# Fitting a minibinder to chloramphenicol acetyltransferase

This site on bacterial chloramphenicol acetyltransferase poses a problem of mixed chemistry. Nonpolar target side chains such as L93, F99, P146 and W147 lie among charged ones such as R44, R52, E97 and K172. A binder has to cover the first kind without stranding the second.

Target sequence: MTGEGIYRIIDQTNWPRREQFDLFKKFGSPYFSITADVDITNYRAALPKGGRFTIGLVHALASAANAIPEFRQRIRGDAVIEFDTVHPSIIILNDDEAFRFCAFPFVKCYAEFADTAPTRMEAAKSAASMFDYQDQDDFLFLTALPWISFTGVMHAAPTHAPDSVPRIAWGKYRDIGGRIMMPLNVQVHHGLVDGIHVGRFYAKVEDILARAAEWLPSTA

Starting binder, a helical protein of 90 residues: MDELEELVEALMRFFKVPGDKRLEDLLIFILYQDFDDDDFLKEAKKIVESSKDIEELYERLMKLVQEYYGGEDAKSALKLIMKLLEKYGQ

Predicted structure:
């Protein structure tokens, strides 16, 4: 993926969030991070035999983010751009016990997304460095932390430029009173994203996962 | 998550790698990412507990992976699991 996705430049003279952007871009650490549980009970139940838990979850998270313009916005110098589409990237382990980024071109249709994901995961193991996608900003950076039912996460951010790529993490899920609850973390640049946008993201993720039987293949 | 952790414990016992936290963490990551299906994990655990040696274990686990998943990425993930277990094991 080249990082040259289709985008438009936001006209800041008439942009409703200009004052928030101007304020928070002056902050040394302009990020905020939210962690809350999401109910994955219906999602787990709807996965067919041999269903790919991670691929379905990655698609759901990317779908929710792509539905929210602020999650598709990026800072480039003094400009703000908005991509038509942003693509999920996860971390995989290669044969040398090294982690590598694996990006999935986002498409709205789950079946199409899932059909190509195994090939992408296998190909990503051949990457020479984990830094191959470091300069691309049409991503969502997604990370599994399966060891921890975390209550909060703070993601590292590069110091050399304002990093405005949303970072999303999910962790060790638990059975709580017959519901399967999974911690979900979102870290965003406050110059682009407000709490209401994160709230919409969580609501959309839960709706997508609750309706998993509608978009996952049937069990057979 | 219990089935996933139980399979990791069974694998580490089979390869005689008790208490290796690094291996345990890597196996959890791979299984969570690629094989997080309770029925698969339960069947895999039964295979681990009933296999006599590494050759039989690998053959039976690969057949299970192909039955459930079928992709080259899933086969590669199982091969990585076996490579790690042999590297850190007896």
């Amino acid at each position: 993926m080249t990082g040259e996705g289709i985008y438009r430049i936001i006209d800041q003279t008439n942009w409703p969030r200009r004052e928030q952007f101007d304020l928070f871009k002056k902050f040394g650490s302009p990020y905020f991070s939210i962690t809350a549980d999401v109910d994955i009970t219906n999602y787990r139940a709807a996965l067919p035999k041999g269903g790919r838990f991670t691929i379905g979850l990655v698609h759901a998270l990317a779908s929710a983010a792509n539905a929210i313009p602020e999650f598709r916005q990026r800072i480039r110098g003094d400009a703000v751009i908005e991509f038509d589409t942003v693509h999920p990237s996860i971390i995989i382990l290669n044969d040398d016990e090294a982690f590598r980024f694996c990006a999935f071109p986002f498409v709205k249709c789950y079946a199409e997304f899932a059909d190509t994901a195994p090939t992408r995961m296998e190909a990503a193991k051949s990457a020479a460095s984990m830094f191959d996608y470091q300069d691309q900003d049409d991503f969502l950076f997604l990370t599994a932390l399966p060891w921890i039912s975390f209550t909060g996460v703070m993601h590292a951010a590069p110091t050399h430029a304002p990093d405005s790529v949303p970072r999303i993490a999910w962790g060790k899920y638990r059975d709580i009173g017959g519901r399967i609850m999974m911690p979900l973390n979102v870290q965003v640049h406050h110059g682009l994203v407000d709490g209401i946008h994160v709230g919409r993201f969580y609501a959309k993720v839960e709706d997508i996962l609750a309706r998993a039987a509608e978009w996952l293949p049937s069990t057979a | 998550m219990d089935e996933l952790e139980e399979l990791v414990e069974a694998l580490m016992r089979f390869f005689k790698v008790p208490g290796d936290k690094r291996l345990e963490d890597l196996l959890i990551f791979i299984l969570y990412q690629d094989f997080d299906d309770d029925d698969f994990l339960k069947e895999a655990k039964k295979i681990v507990e009933s296999s006599k040696d590494i050759e039989e274990l690998y053959e039976r686990l690969m057949k299970l992976v192909q039955e459930y998943y079928g992709g080259e990425d899933a086969k590669s993930a199982l091969k990585l699991i076996m490579k790690l277990l042999e590297k850190y094991g007896q």

All structures and binding effects here are computed, and none is measured. Each trial mutates the reference, the best design so far, and is compared with it.

## Trial 1: M1I/E5D

M1I/E5D produces much weaker predicted binding. Binder residue 1 keeps its contact with target Y173 but loses target K172, while D5 preserves the salt bridge to K172. In helix 2, binder Q33 and the nearby D36 lose hydrogen bonds, suggesting a wider shift. The starting design remains the reference.

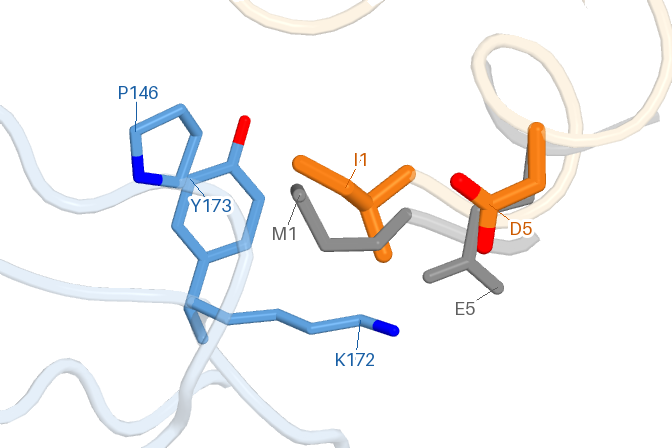
M1I/E5D near target P146, K172 and Y173, with old side chains gray, new ones orange and target residues blue. Dashes in these pictures mark polar contacts in a single prediction; only those that persist from model to model count as bonds in the text.

## Trial 2: D34Y/L84V

The binder is altered by D34Y/L84V, and its modelled grip stays about the same. Binder Y34 gains packing against target M121 and a backbone hydrogen bond to target R52. V84 meets target E97 as leucine did. Losses around binder F29 and Y32 may offset the gains, and neither mutation is kept.

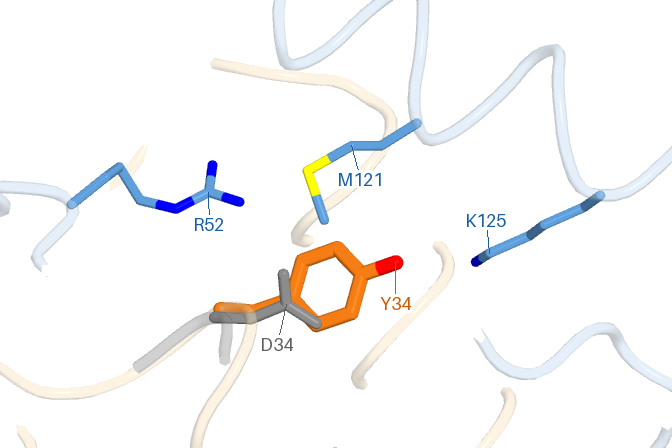
D34Y with target R52, M121 and K125.

## Trial 3: Q33L/L80Q

Against the reference, Q33L/L80Q is predicted to bind better. In helix 2, L33 trades hydrogen bonds for packing against target T54 and I92. In helix 5, Q80 makes the opposite trade, replacing packing on target L93 with hydrogen bonds to the backbone of L93 and N94. Each side chain plausibly suits its surroundings better, although their contributions cannot be separated. This becomes the reference.

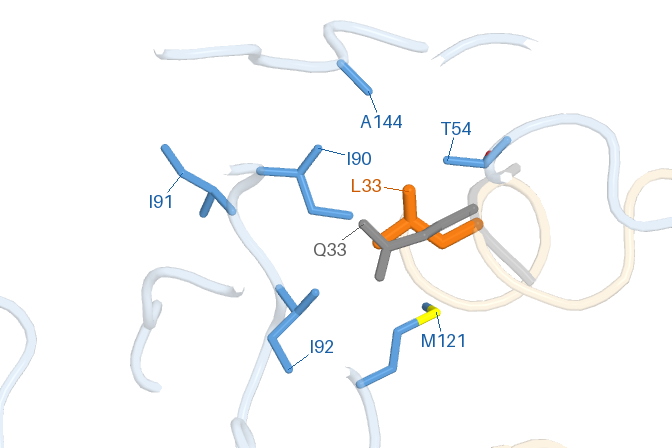
Q33L with target T54, I91, I92 and M121.

## Trial 4: D36N/Y68W

D36N/Y68W appears, in the computation, to improve binding. In the binder's loop, N36 replaces a salt bridge to target R44 with a hydrogen bond, keeps its bond to target Y173 and adds contact with target F53. A neutral amide may sit more comfortably beside that ring. Binder W68 still lies against target K49 but loses G50. Both mutations are carried forward.

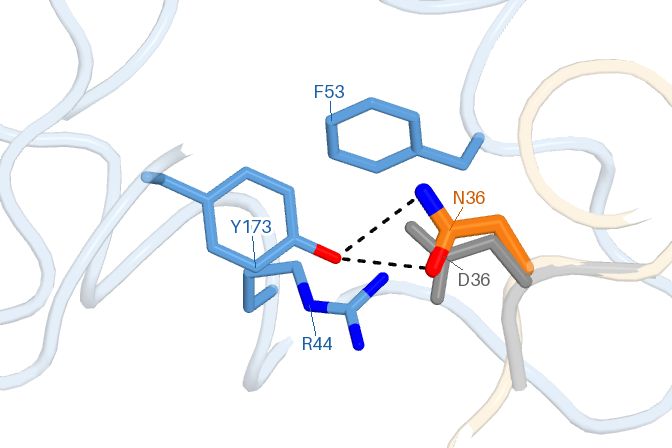
D36N with target R44, F53 and Y173.

## Trial 5: Y32H/A77V

Consider Y32H/A77V, which is predicted to hurt binding. Binder H32 retains hydrogen bonds to target T54 and W170, but no longer packs against A144, W170 or Y173. Binder V77 gains contact with target R120. The smaller, more polar ring at 32 probably fills its site less well. The reference stands.

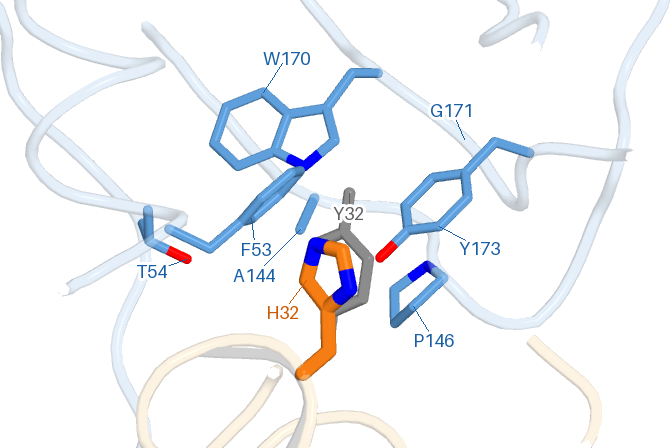
Y32H with target F53, A144, P146, W170 and Y173.

## Trial 6: W68Y/Q80K

For W68Y/Q80K, the predicted effect is strongly unfavorable. No reliable bound arrangement emerges, so new contacts cannot be read. Earlier binders accommodated Y68, which points suspicion at K80: lysine cannot accept hydrogen bonds as glutamine can, and it brings positive charge near target K125. The pair is dropped.

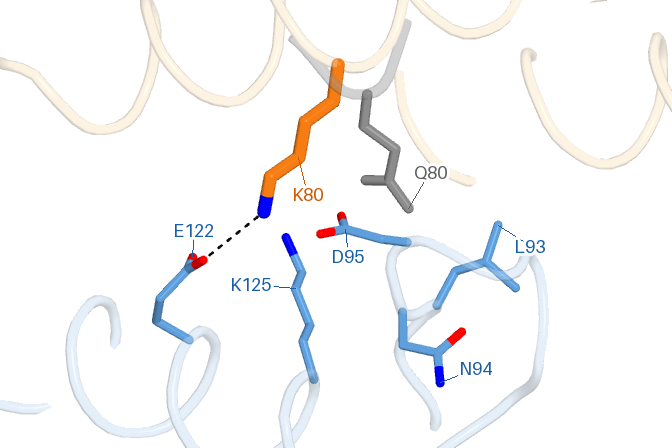
Q80K with target L93, N94, D95 and K125.

## Trial 7: N36G/Y88L

N36G/Y88L yields far weaker predicted binding, with no dependable placement on the target. Glycine removes the binder amide that engaged target R44 and Y173, and leucine removes the hydroxyl available to target E97. Either loss could matter. The reference is unchanged.

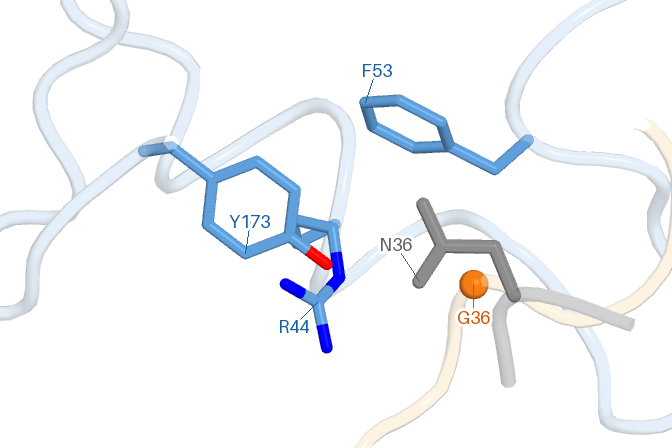
N36G with target R44, F53 and Y173.

## Trial 8: L26M/K83Y

With L26M/K83Y, the binder's predicted hold is essentially unchanged. Binder M26 covers target L93 and E97 as leucine did, a conservative nonpolar exchange. Binder residue 83 only grazes target D95, whether lysine or tyrosine. Neither change is retained.

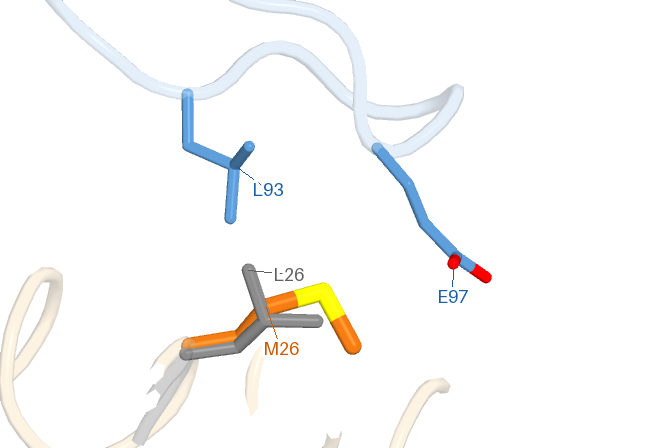
L26M with target L93 and E97.

## Trial 9: E5N/A77G

E5N/A77G comes out level with the reference in predicted binding. Binder N5 gives up the salt bridge to target K172, and residue 77 stays marginal beside target K125. That bridge seems dispensable, though a new one between binder D34 and K125 may compensate. The reference stays.

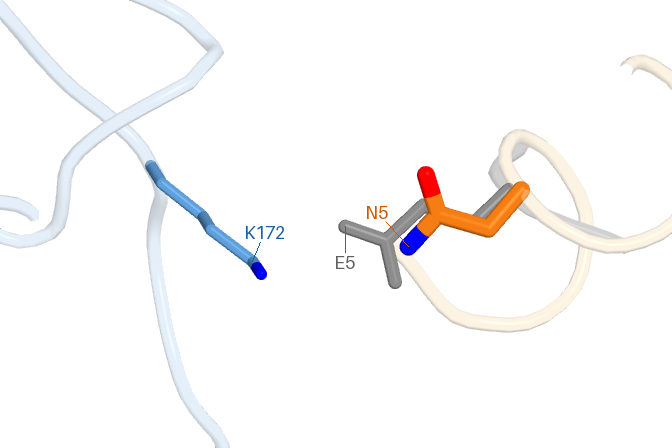
E5N with target K172.

## Trial 10: A74Y/S76E

A74Y/S76E appears to compromise modelled binding severely, leaving no trustworthy complex. Binder S76 had hydrogen-bonded to target E122 and K125, and glutamate there could repel E122. Tyrosine could also crowd the spot where binder A74 just reached target R52. Both mutations are discarded.

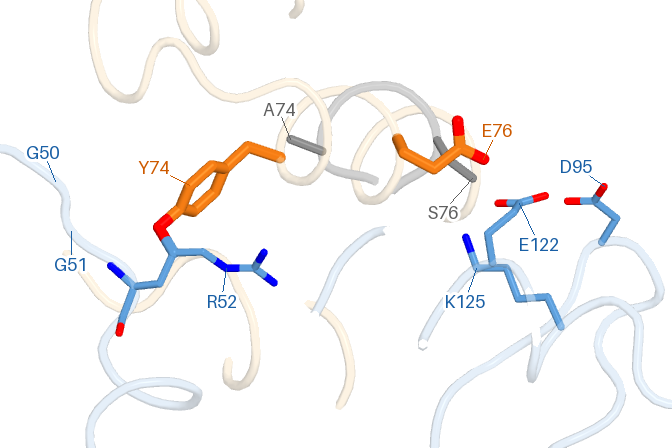
A74Y/S76E with target G50, R52, E122 and K125.

## Trial 11: Y69N/A74I

Take Y69N/A74I, which makes little difference to predicted binding. Binder N69 exchanges packing on target G50 and R52 for a hydrogen bond to the G50 backbone, while I74 takes up contact with R52. Position 74 can thus accept something larger than alanine, at least alongside N69. The reference holds.

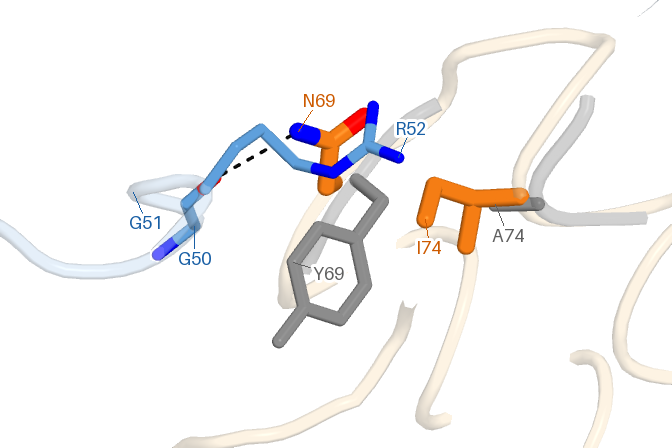
Y69N/A74I with target G50, G51 and R52.

## Trial 12: D34Y/Y69E

The computed verdict on D34Y/Y69E is neutral. Binder Y34 again rests against target M121. E69 largely withdraws from the target loop, while binder W68 gains packing and a backbone hydrogen bond at target G50. The ring at 69 looks replaceable, perhaps because its neighbor takes over. The pair is not adopted.

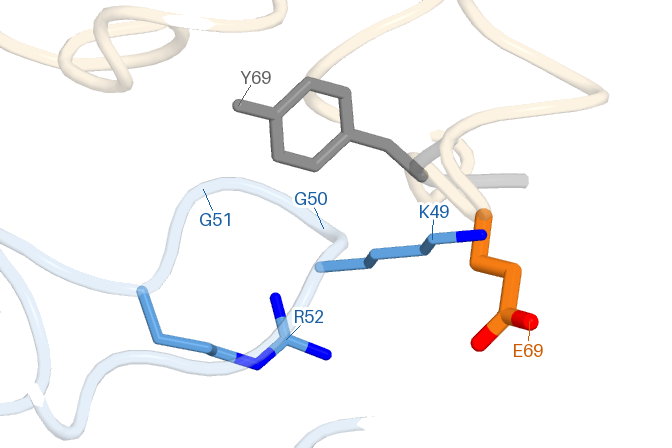
Y69E with target K49, G50, G51 and R52.

## Trial 13: Y32N/Q80R

Y32N/Q80R gives a large loss of predicted binding and no credible bound structure. Asparagine removes the binder ring that lay among target F53, P146, W170 and Y173, and arginine again makes binder position 80 positive. Both echo earlier setbacks, so neither can take sole blame. The reference is retained.

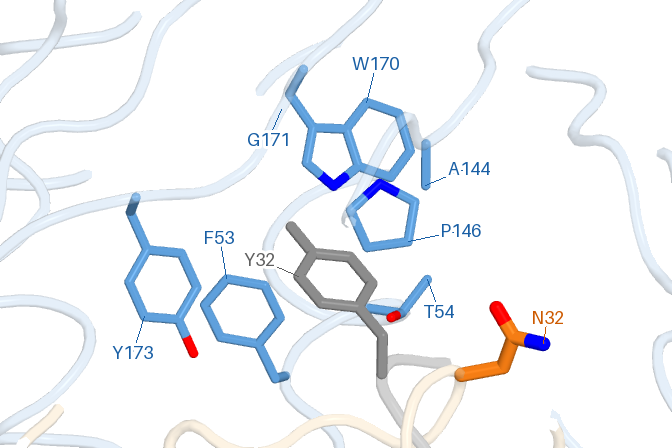
Y32N, laid onto the earlier design's pose, with target F53, P146, W170 and Y173.

## Trial 14: N36G/L84M

Under N36G/L84M, the modelled grip loosens sharply. Binder G36 loses the hydrogen bonds to target R44 and Y173 and scarcely reaches F53, whereas M84 preserves contact with target E97. Two large losses now share G36, suggesting that this loop needs a side chain to anchor it. Neither mutation is kept.

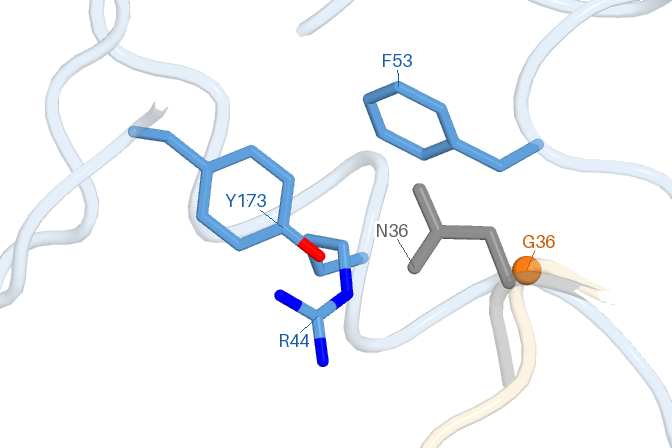
N36G with target R44, F53 and Y173.

## Trial 15: D38Y/E72N

D38Y/E72N is predicted to bind about as well as the reference. In helix 3, Y38 packs against target R44 in place of a salt bridge, a reasonable exchange because arginine also offers a flat face. Binder residue 72 remains peripheral to target E122. The reference carries on.

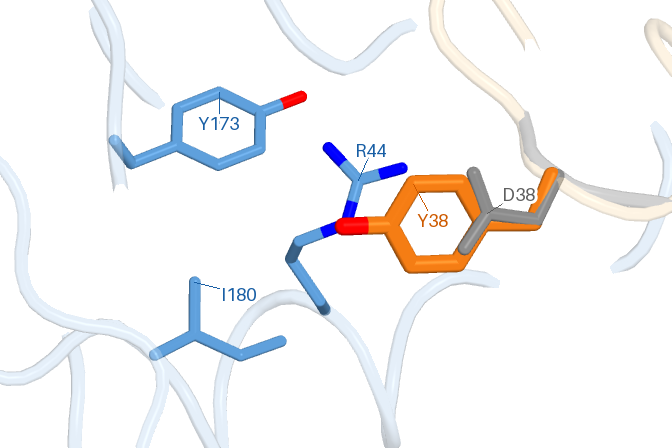
D38Y with target R44, Y173 and I180.

## Trial 16: F29S/Q80F

F29S/Q80F appears to weaken computed binding. Binder F29 spanned target I92, L93, F99, P146 and W147, while serine only brushes W147. Binder F80 packs along target L93, N94 and D95 but forfeits the backbone hydrogen bonds. Both lost packing and lost polar pairing may contribute, and the pair is set aside.

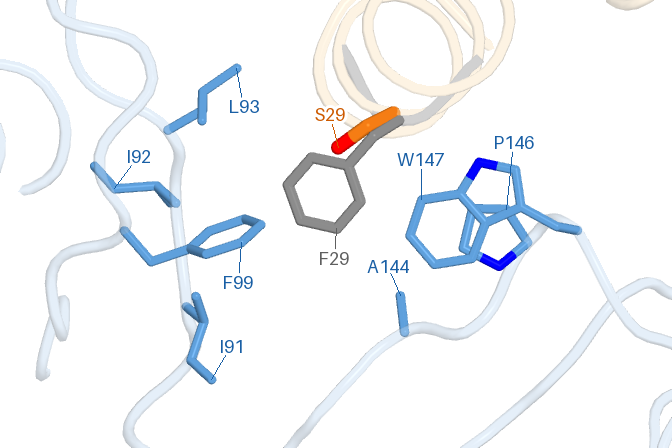
F29S with target I92, L93, F99, P146 and W147.

## Trial 17: D34V/D73E

Now consider D34V/D73E, which helps predicted binding. Binder E73 keeps the salt bridge to target R52, and its longer side chain extends the packing from target P118 to M121 and E122. Binder V34 gains a backbone hydrogen bond to R52. Y34 also made that bond once, with no overall gain, so the added reach at 73 is an attractive but unproven explanation. This becomes the reference.

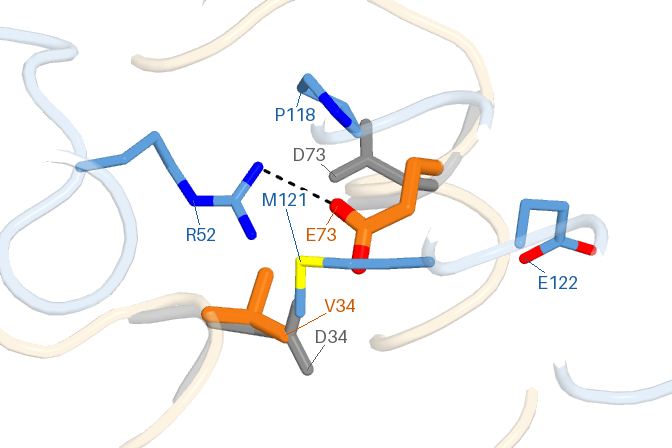
D34V/D73E with target R52, P118, M121 and E122.

## The resulting design

The best design carries Q33L/D34V/D36N/Y68W/D73E/L80Q. It is predicted to bind far better than the start, and its interface is modelled with confidence.

Final binder: MDELEELVEALMRFFKVPGDKRLEDLLIFILYLVFNDDDFLKEAKKIVESSKDIEELYERLMKLVQEWYGGEEAKSALKQIMKLLEKYGQ

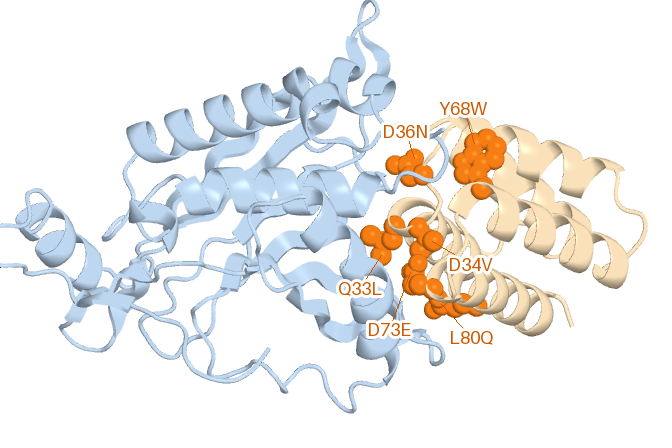
The final complex, with the target pale blue, the binder pale orange and side chains that differ from the start as orange spheres.

## What this target wants

Since every trial changes two residues, preferences at single positions are inferences. The predictions favor a hydrophobic center on binder helix 2: F29 over the target patch around L93 and F99, Y32 among the target's aromatic rings, and L33 against target T54 and I92.

Around that center, they favor well-placed polar groups. These are the neutral amides of binder N36, facing target R44 and Y173, and Q80, facing the target backbone at L93 and N94. Binder E73 pairs with target R52, and the small S76 with target E122. Binder positions 26, 34, 38, 69 and 83 appear more forgiving.

The predictions argue against shrinking the rings at binder positions 29 and 32, placing glycine at 36, or putting positive charge at 80. The pairs M1I/E5D and A74Y/S76E are also best avoided, although the responsible member of each remains uncertain.